# A helical minibinder against the strands of CheW

An exposed stretch of β-strands poses a mixed chemical problem. A binder has to cover nonpolar side chains while accommodating the backbone groups and charged residues that lie among them. The target here is such a surface on the chemotaxis protein CheW, from the Terrabacteria group, and the binder is a 70-residue helical protein. All structures and outcomes below are computed, and none comes from a binding measurement.

Target sequence: MENQIVVFKLGREFYGVEIAAVEGIIKMQAITSVPKSPEFVEGVTNLRGTVLPVVDMRKRFGLPAAEETKETRIIVVEMNGLTVGMVVDAVNEVLRVPVEDIEPPSPMVATVDSAFITGIAKVSDRLIILLDLAKVLTLHEQAELTALPAG

Starting binder: SSVFGKLRKIVEEDDEANQLFEMALVMLKGDNVRADDRVRRIVEENPNPTPEQLEEITKELREIIEEADR

Folding the sequences together gives this model.
């Protein structure tokens, strides 16, 4: 039994999300700031006529800020029934990972709060931190994203 | 089924080709209608690919990803 994941980078670490949750990967585009939104919310952007809330994943995880580069991407995902854009440093690949190669979260391997993590995949020479998209946002934060004004 | 569904079946047993196909698919959902013609051609030319044809499909998929990423 295998999981397919989209692998991406934040800083020097690799992260993965199940591909079934991924609706697309797009380049950075203009993001309209929203006053009084949570700090990790960059704002909203227009994706093919639909308002897309955009979350800065470094800020969500308490990682150091970084400047946008040519490799910066927005991964469009479904989180708890919401369509959300995740700003990430780069998107690397899609991998098939056998479920038996996924280990429980370990604080020695990942700096991100284990509450956001379903497991750690070992693939070749890399460790991939698998995110639990259902837990990245609290219920309060989900409500705040739903309430964001259209641009 | 769709031409993308047909290509998925053609490559499903080769991990590298499948992984590149799924990457291409998520990149194209971002907006790249030109790739439909390329995918259709791949399916028509390679319904039961040899190992050498799988290498050619892999190369085509990398090009699709690179074009979508521009």
């Amino acid at each position: 039994m295998e999981n397919q994941i989209v692998v991406f980078k934040l800083g020097r670490e690799f992260y993965g999300v199940e591909i079934a949750a991924v609706e697309g990967i797009i380049k950075m585009q203009a993001i309209t700031s929203v006053p009084k939104s949570p700090e990790f919310v960059e704002g909203v952007t227009n994706l093919r006529g639909t308002v897309l809330p955009v979350v800065d994943m470094r800020k969500r995880f308490g990682l150091p800020a970084a400047e946008e580069t040519k490799e910066t991407r927005i991964i469009v995902v479904e989180m708890n029934g919401l369509t959300v854009g995740m700003v990430v440093d780069a998107v690397n690949e899609v991998l098939r990972v056998p479920v038996e190669d996924i280990e429980p979260p370990s604080p020695m391997v990942a700096t991100v709060d284990s509450a956001f993590i379903t497991g750690i995949a070992k693939v070749s020479d890399r460790l991939i931190i698998l995110l639990d998209l259902a837990k990245v946002l609290t219920l309060h934060e989900q409500a705040e994203l739903t309430a964001l004004p259209a641009g | 089924s769709s031409v993308f569904g047909k290509l998925r079946k053609i490559v499903e047993e080769d991990d590298e080709a499948n992984q590149l196909f799924e990457m291409a698919l998520v990149m194209l959902k971002g907006d790249n209608v030109r790739a439909d013609d390329r995918v259709r051609r791949i399916v028509e030319e390679n319904p039961n690919p040899t190992p050498e044809q799988l290498e050619e499909i892999t190369k085509e998929l990398r090009e699709i990803i690179e074009e979508a990423d521009r």

In the starting model, binder helix 2 runs across the site from target Gln4 and Arg96, past Val94, to Ile25 and Arg48. The binder's C-terminus meets target Lys27 and Arg73. Each mutant is made from the incumbent, the best design at that point, and is compared with it.

## Helix 2 and helix 4

Q19L replaces a helix 2 glutamine that rests against target Val94 and Leu95 and hydrogen-bonds to the backbone of Arg96. With this mutation on the binder, predicted binding is sharply down against the incumbent, here the starting design. The mutant has no reliably modelled placement on CheW. Leucine could suit the nonpolar neighbours, but its side chain cannot form the hydrogen bond, which probably helps to position the helix.

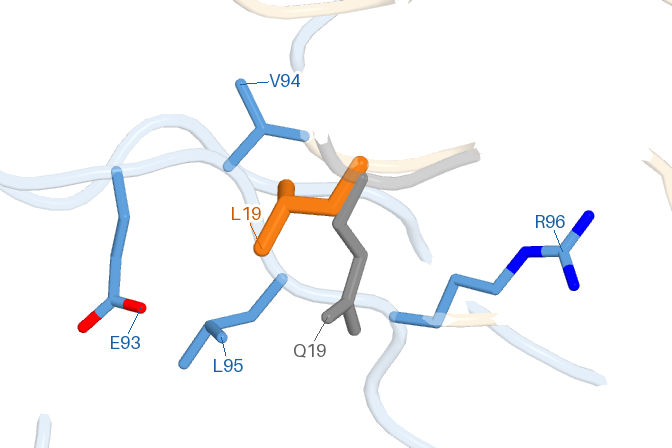
Q19L, overlaid on the earlier pose near target Val94, Leu95 and Arg96, with the old side chain gray, the new one orange and target residues blue. Only one of the repeated predictions is pictured each time, with dashes for its possible hydrogen bonds; the text follows the consensus of the predictions, so the two can differ.

Binder Asp69, at the end of helix 4, forms a salt bridge with target Arg73 and bonds through its own backbone to target Lys27. If D69Q is made, binding is likely to be far poorer. No dependable bound arrangement emerges. Glutamine is polar but longer and uncharged, so loss of the salt bridge is a plausible cause.

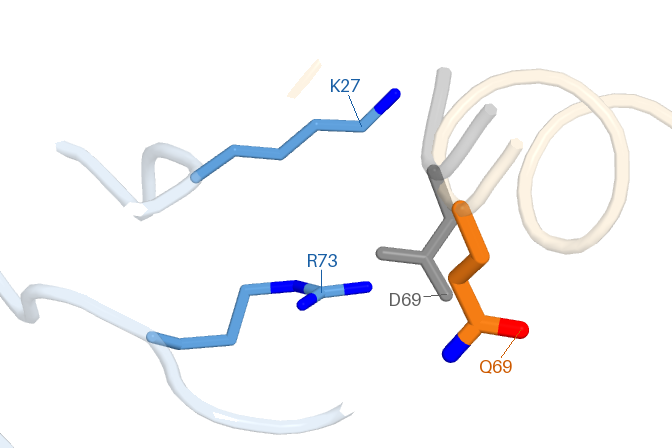
D69Q, overlaid on the earlier pose beside target Lys27 and Arg73.

M23L changes a helix 2 methionine that lies against target Glu93 and Val94. It yields a binder predicted to grip the target less firmly than the incumbent. The mutant's position on CheW is uncertain. Both residues are nonpolar, which suggests a problem of shape: branched leucine may not follow the surface as flexible methionine does.

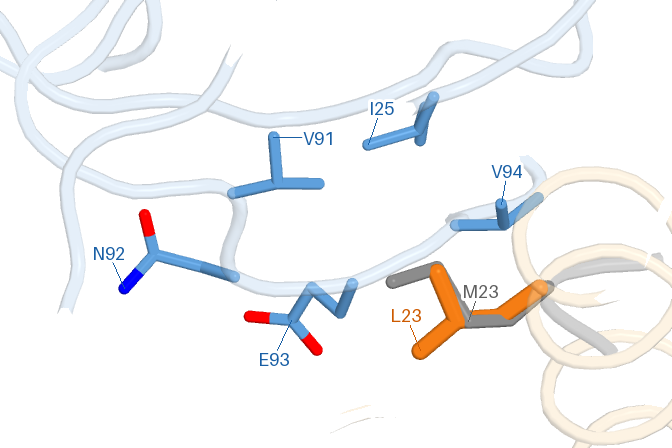
M23L with target Ile25 and the stretch from Val91 to Val94.

T58K alters a helix 4 threonine that has no persistent contact with CheW. Predicted binding is up against the incumbent, and T58K is carried forward. Lys58 makes no lasting target contact either, although binder Lys29 now rests against target Gly24. The effect may be indirect, perhaps because lysine favors a helix more than threonine does, but the contacts do not establish a cause.

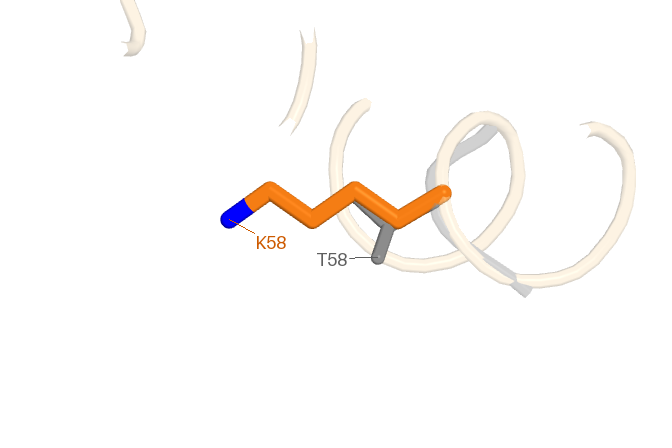
T58K, with no target residue near enough to be drawn.

## The C-terminus

D69K reverses the charge of the binder aspartate that pairs with target Arg73 and makes a backbone hydrogen bond to target Lys27. If this mutation is made, binding is expected to be much poorer than the incumbent's. The model gives no trustworthy complex. Like glutamine, lysine gives up the salt bridge, and it may also be repelled by these basic target residues.

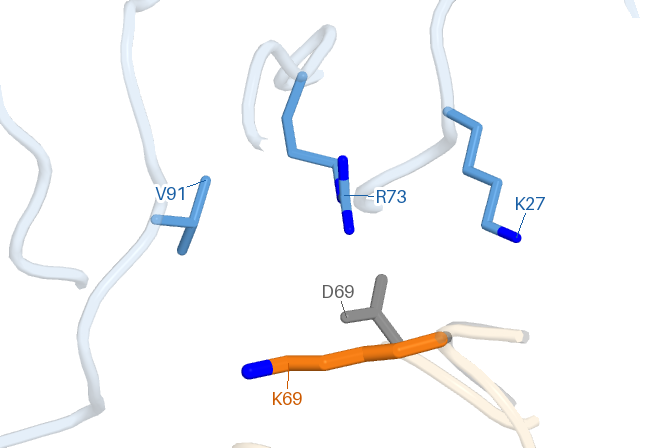
D69K, overlaid on the earlier pose near target Lys27, Arg73 and Val91.

The binder's last residue, Arg70, hydrogen-bonds through its backbone to target Lys27. R70Q yields a binder predicted to hold the target about as firmly as the incumbent, so arginine stays. Gln70 makes the same bond. A main-chain interaction presumably has little need for the arginine's charge.

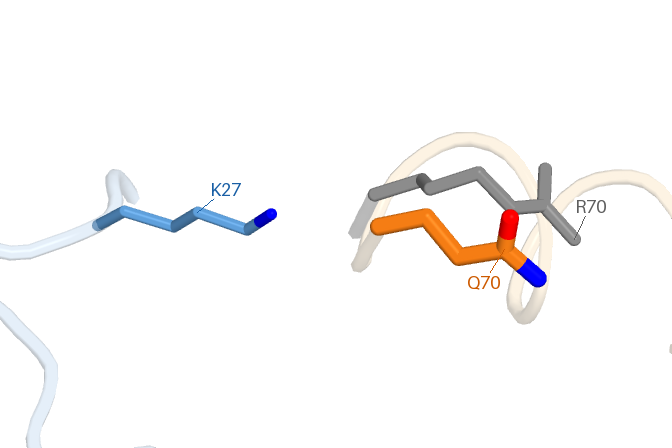
R70Q beside target Lys27.

## Polar contacts at target Arg96 and Arg73

Q19L recurs, now in the binder carrying Lys58, where Gln19 still contacts target Val94 and Leu95 and the backbone of Arg96. Computed binding is far down against the incumbent. Once more, the mutant cannot be placed with confidence. The agreement between backgrounds supports the inference that this position needs a side chain able to bond to the target strand.

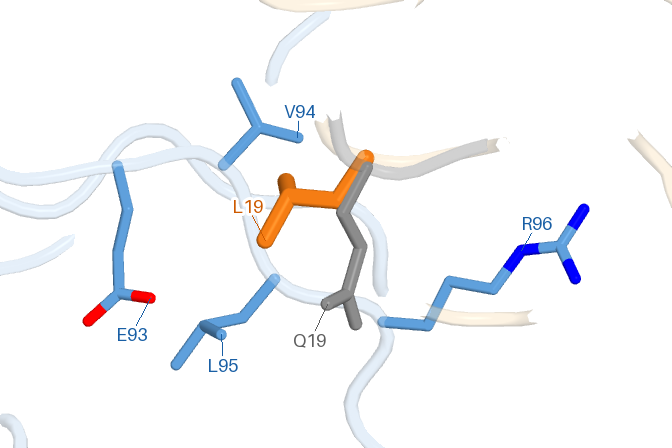
Q19L, overlaid on the earlier pose along target Glu93 to Arg96.

Binder Asn18 hydrogen-bonds to target Gln4 and Arg96 and also lies against that arginine. If N18H is made, predicted binding is far poorer. No well-defined binding mode remains. Histidine can form hydrogen bonds too, but its larger ring probably cannot reproduce the geometry of the compact asparagine amide.

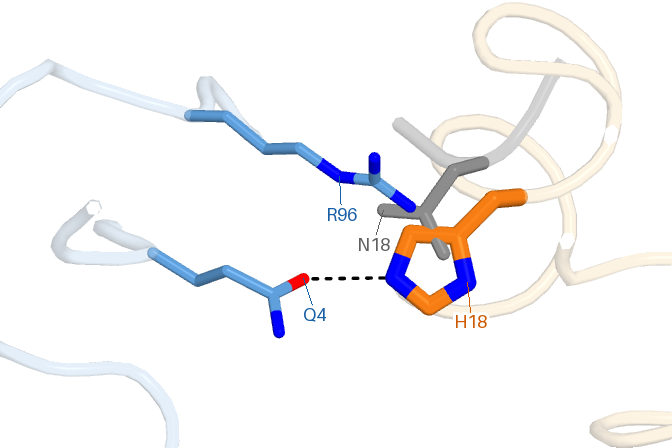
N18H with target Gln4 and Arg96.

D69Q also recurs in the Lys58 background, replacing the binder aspartate that engages target Arg73 and Lys27. It yields a binder expected to grip far less firmly than the incumbent. Its placement is again unresolved. Neutral and positive replacements both fare badly, which points to the negative charge as the useful feature.

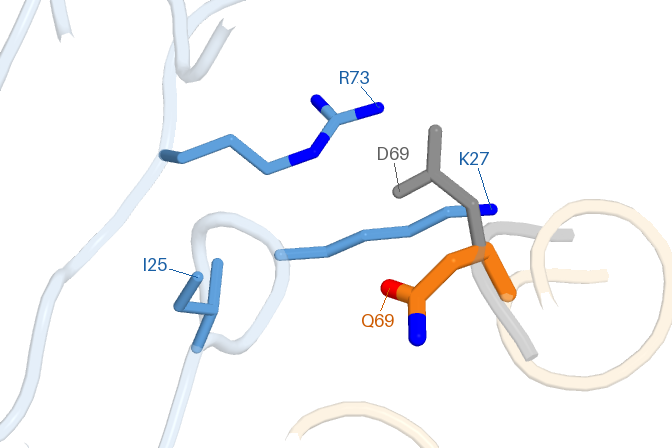
D69Q, overlaid on the earlier pose near target Ile25, Lys27 and Arg73.

## The nonpolar surface around target Ile25

M27V shortens a helix 2 side chain that leans on target Ile25. With valine on the binder, predicted binding falls steeply from the incumbent's level. The modelled complex is too uncertain to assign new contacts. Valine may lack the necessary reach, and its branching close to the backbone may also disfavor the helix.

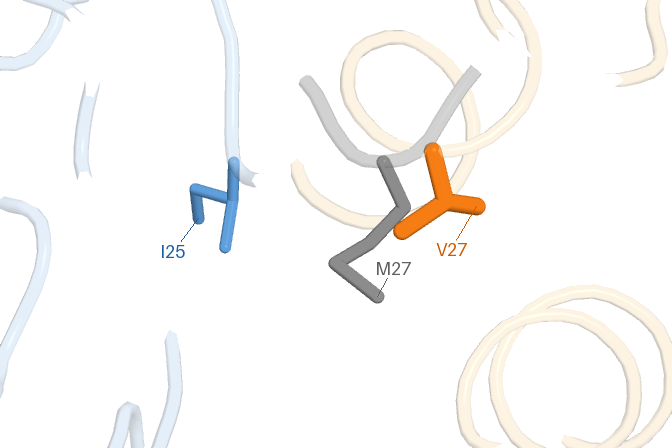
M27V, overlaid on the earlier pose beside target Ile25.

Binder Val26 sits against target Ile19, Val22 and Ile25 and shares a backbone-to-backbone hydrogen bond with Ile25. If V26L is made, binding is likely to be better, and this mutant becomes the incumbent. Leu26 keeps those interactions and also reaches target Gly24. Elsewhere, binder Met23 gains contact with target Val91, while binder Lys29 loses contact with target Glu23. The larger side chain probably fills this nonpolar patch more completely.

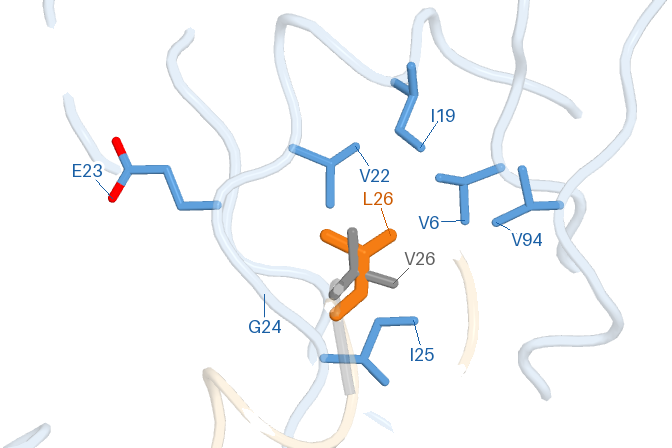
V26L among target Val6, Ile19, Val22, Gly24, Ile25 and Val94.

## Along helix 2 and at the chain end

Binder Asp15, early in helix 2, forms a salt bridge with target Arg96 but also lies near the like charge of target Glu2. D15T yields a binder modelled to grip about as firmly as the incumbent, and it is not carried forward. Thr15 only grazes Arg96. The lost attraction and the relieved repulsion may roughly cancel.

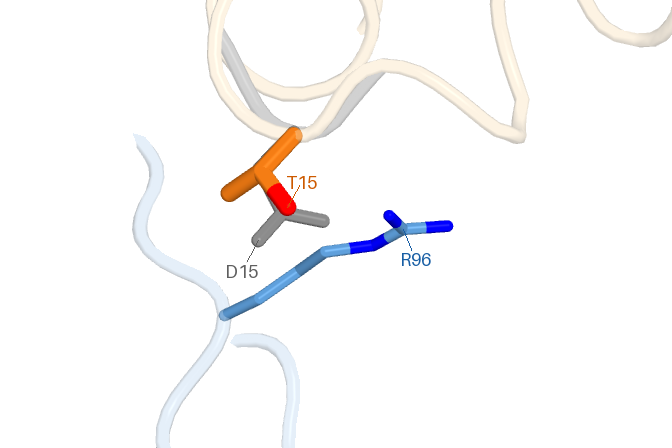
D15T beside target Arg96.

L26H replaces the binder leucine that covers target Ile19, Val22, Gly24 and Ile25. Predicted binding is down by a wide margin against the incumbent. His26 keeps the backbone bond and most of the packing, but it loses Gly24, and the binder shifts on the target. A rigid, polar ring probably suits this hydrophobic patch less well than either valine or leucine.

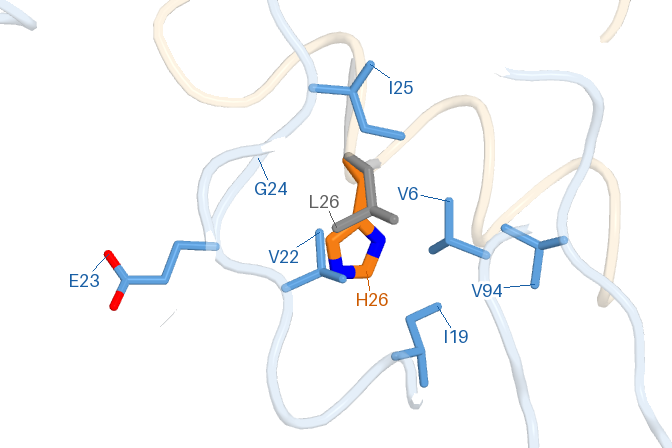
L26H among target Val6, Ile19, Val22, Gly24, Ile25 and Val94.

R70W puts an aromatic residue in place of the binder's terminal arginine, whose backbone bonds to target Lys27. If it is made, binding is expected to be poorer. Trp70 loses the hydrogen bond and only brushes Lys27. Since glutamine is tolerated here, the likelier cause is the bulky ring displacing the chain end, rather than the loss of charge.

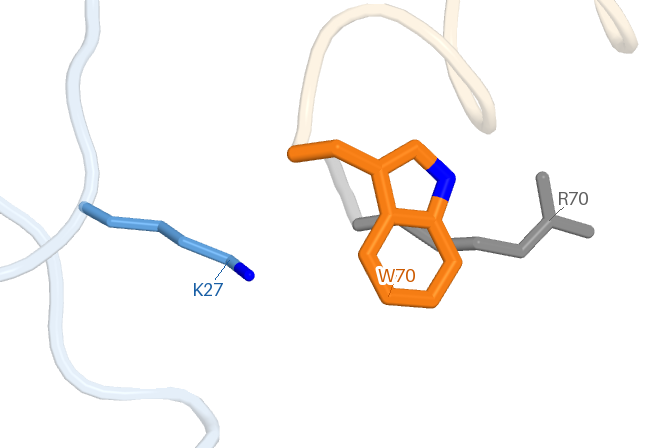
R70W beside target Lys27, with the old binder overlaid on the new pose.

In the incumbent, binder Met23 spans target Ile25, Val91, Glu93 and Val94. M23I yields a binder predicted to hold the target much less firmly. No convincing docked arrangement is found. Together with the leucine result, this suggests that hydrophobicity is insufficient here and that a long, unbranched chain fits the surface better.

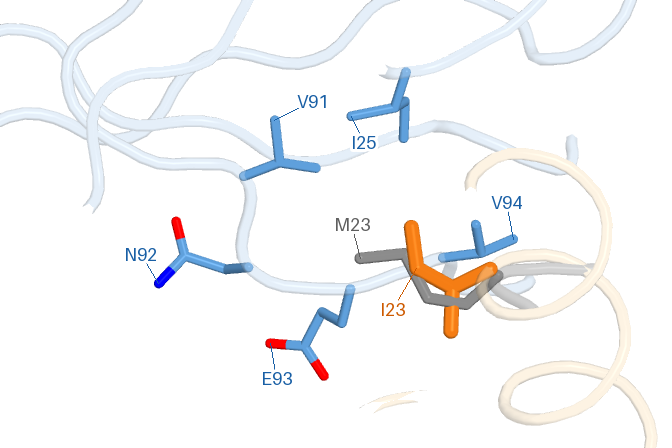
M23I with target Ile25 and the stretch from Val91 to Val94.

## Helix 2 and the adjoining loop

G30K adds a long, basic side chain at the end of binder helix 2, where glycine makes only marginal contact with target Arg48. Computed binding is essentially flat against the incumbent, so glycine stays. Lys30 finds no regular partner on CheW. In this background, the position appears to have little interaction to lose.

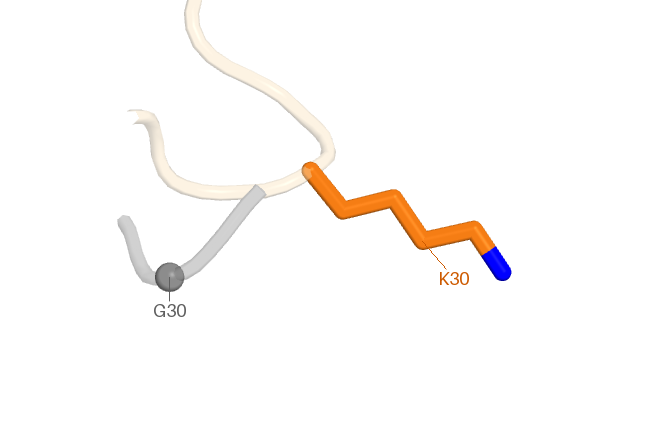
G30K, with the old binder overlaid on the new pose and no target residue near enough to be drawn.

Binder Asn32, in the loop after helix 2, has no sustained contact with the target. If N32G is made, predicted binding is better, and the mutation joins the incumbent. Gly32 touches target Arg48 only lightly, which hardly explains the gain. Glycine permits backbone angles that are difficult for most residues, so it may let the end of the helix settle against Arg48.

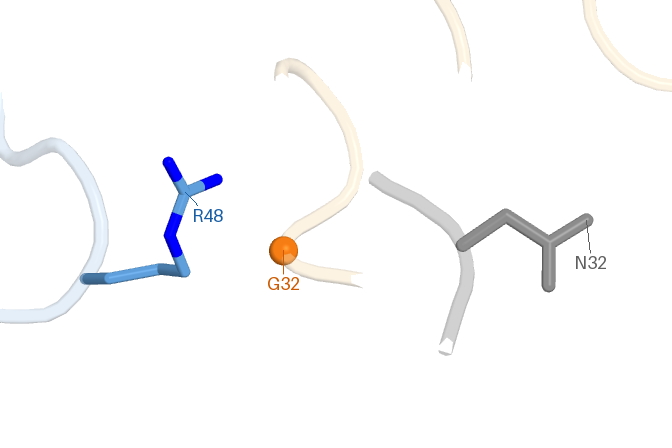
N32G near target Arg48, with the old binder overlaid on the new pose.

Binder Glu22 lies across target Ile19 and Val94. E22D, which keeps the charge but removes a methylene group, yields a binder expected to grip far less firmly than the incumbent. Asp22 retains the packing and adds a hydrogen bond to target Gln4 and a salt bridge with target Arg96. However, Arg96 loses its links to binder Glu12 and Asp15 and now lies near the like charge of binder Arg8. The aspartate may draw Arg96 out of a better arrangement, at a cost that outweighs both the new bonds and the separation of binder Asp15 from target Glu2.

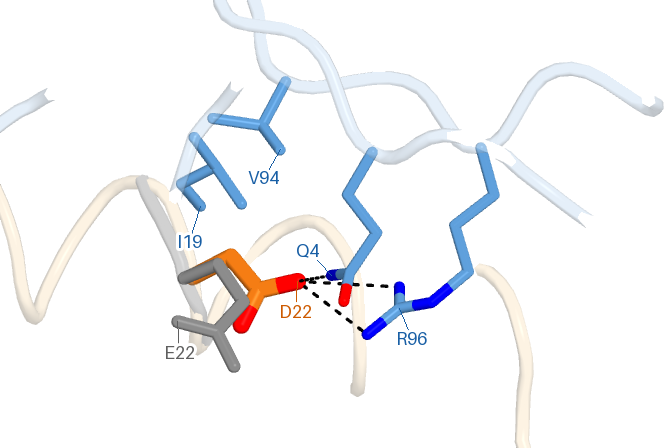
E22D with target Gln4, Ile19, Val94 and Arg96.

G30R replaces binder Gly30, whose backbone now hydrogen-bonds to target Arg48 in the incumbent carrying Gly32. Predicted binding is heavily down. Arg30 has no stable target contact, the binder shifts, and binder Lys29 also loses its backbone bond to Arg48. A large positive side chain may disrupt the close approach to that arginine. Lysine is tolerated in the earlier background, where Gly30 lacks this bond, so the difference could reflect the background as much as the side chain.

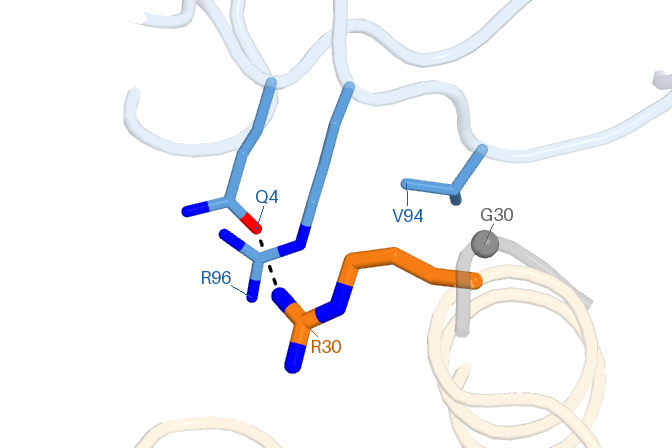
G30R with target Gln4, Val94 and Arg96, the old binder overlaid on the new pose.

## The whole interface

The best design in the series is V26L+N32G+T58K, which is predicted to bind far better than the starting design and has a confidently modelled interface.

Final binder: SSVFGKLRKIVEEDDEANQLFEMALLMLKGDGVRADDRVRRIVEENPNPTPEQLEEIKKELREIIEEADR

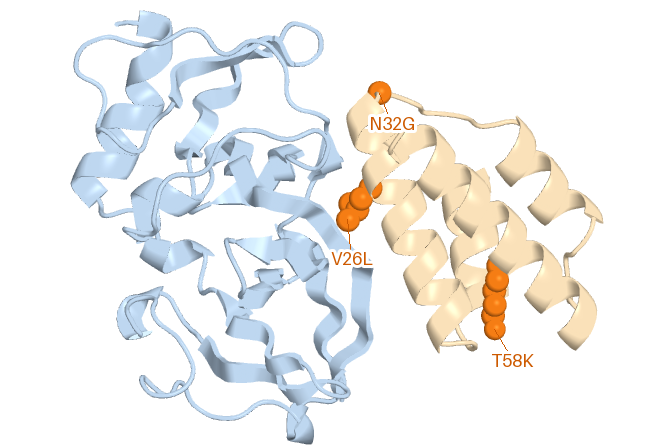
The final complex, with the target pale blue, the binder pale orange and the side chains that differ from the start as orange spheres.

The predictions favor a nonpolar centre on binder helix 2 with closely matched shapes. Leucine at position 26 covers target Ile19, Val22, Gly24 and Ile25, and flexible methionine at 23 reaches from target Ile25 to Val94. Methionine is also preferred to valine at 27, although it is not among the final model's steady contacts.

Around that centre, they favor specific polar partners on the binder: Asn18 for target Gln4 and Arg96, Gln19 for the backbone of Arg96, and acidic Asp69 for target Arg73. Binder position 22 is better served by the longer glutamate, lying over target Ile19 and Val94. Glycines at binder positions 30 and 32 appear to help the backbone meet target Arg48, and Lys58 is favored away from the interface. Binder positions 15 and 70 are more permissive, accepting threonine and glutamine respectively.

The binder changes that the predictions disfavor are branched replacements for the methionines at 23 and 27, histidine at 18 or 26, leucine at 19, aspartate at 22, loss of the negative charge at 69, tryptophan at 70, and arginine at 30 when that backbone engages target Arg48.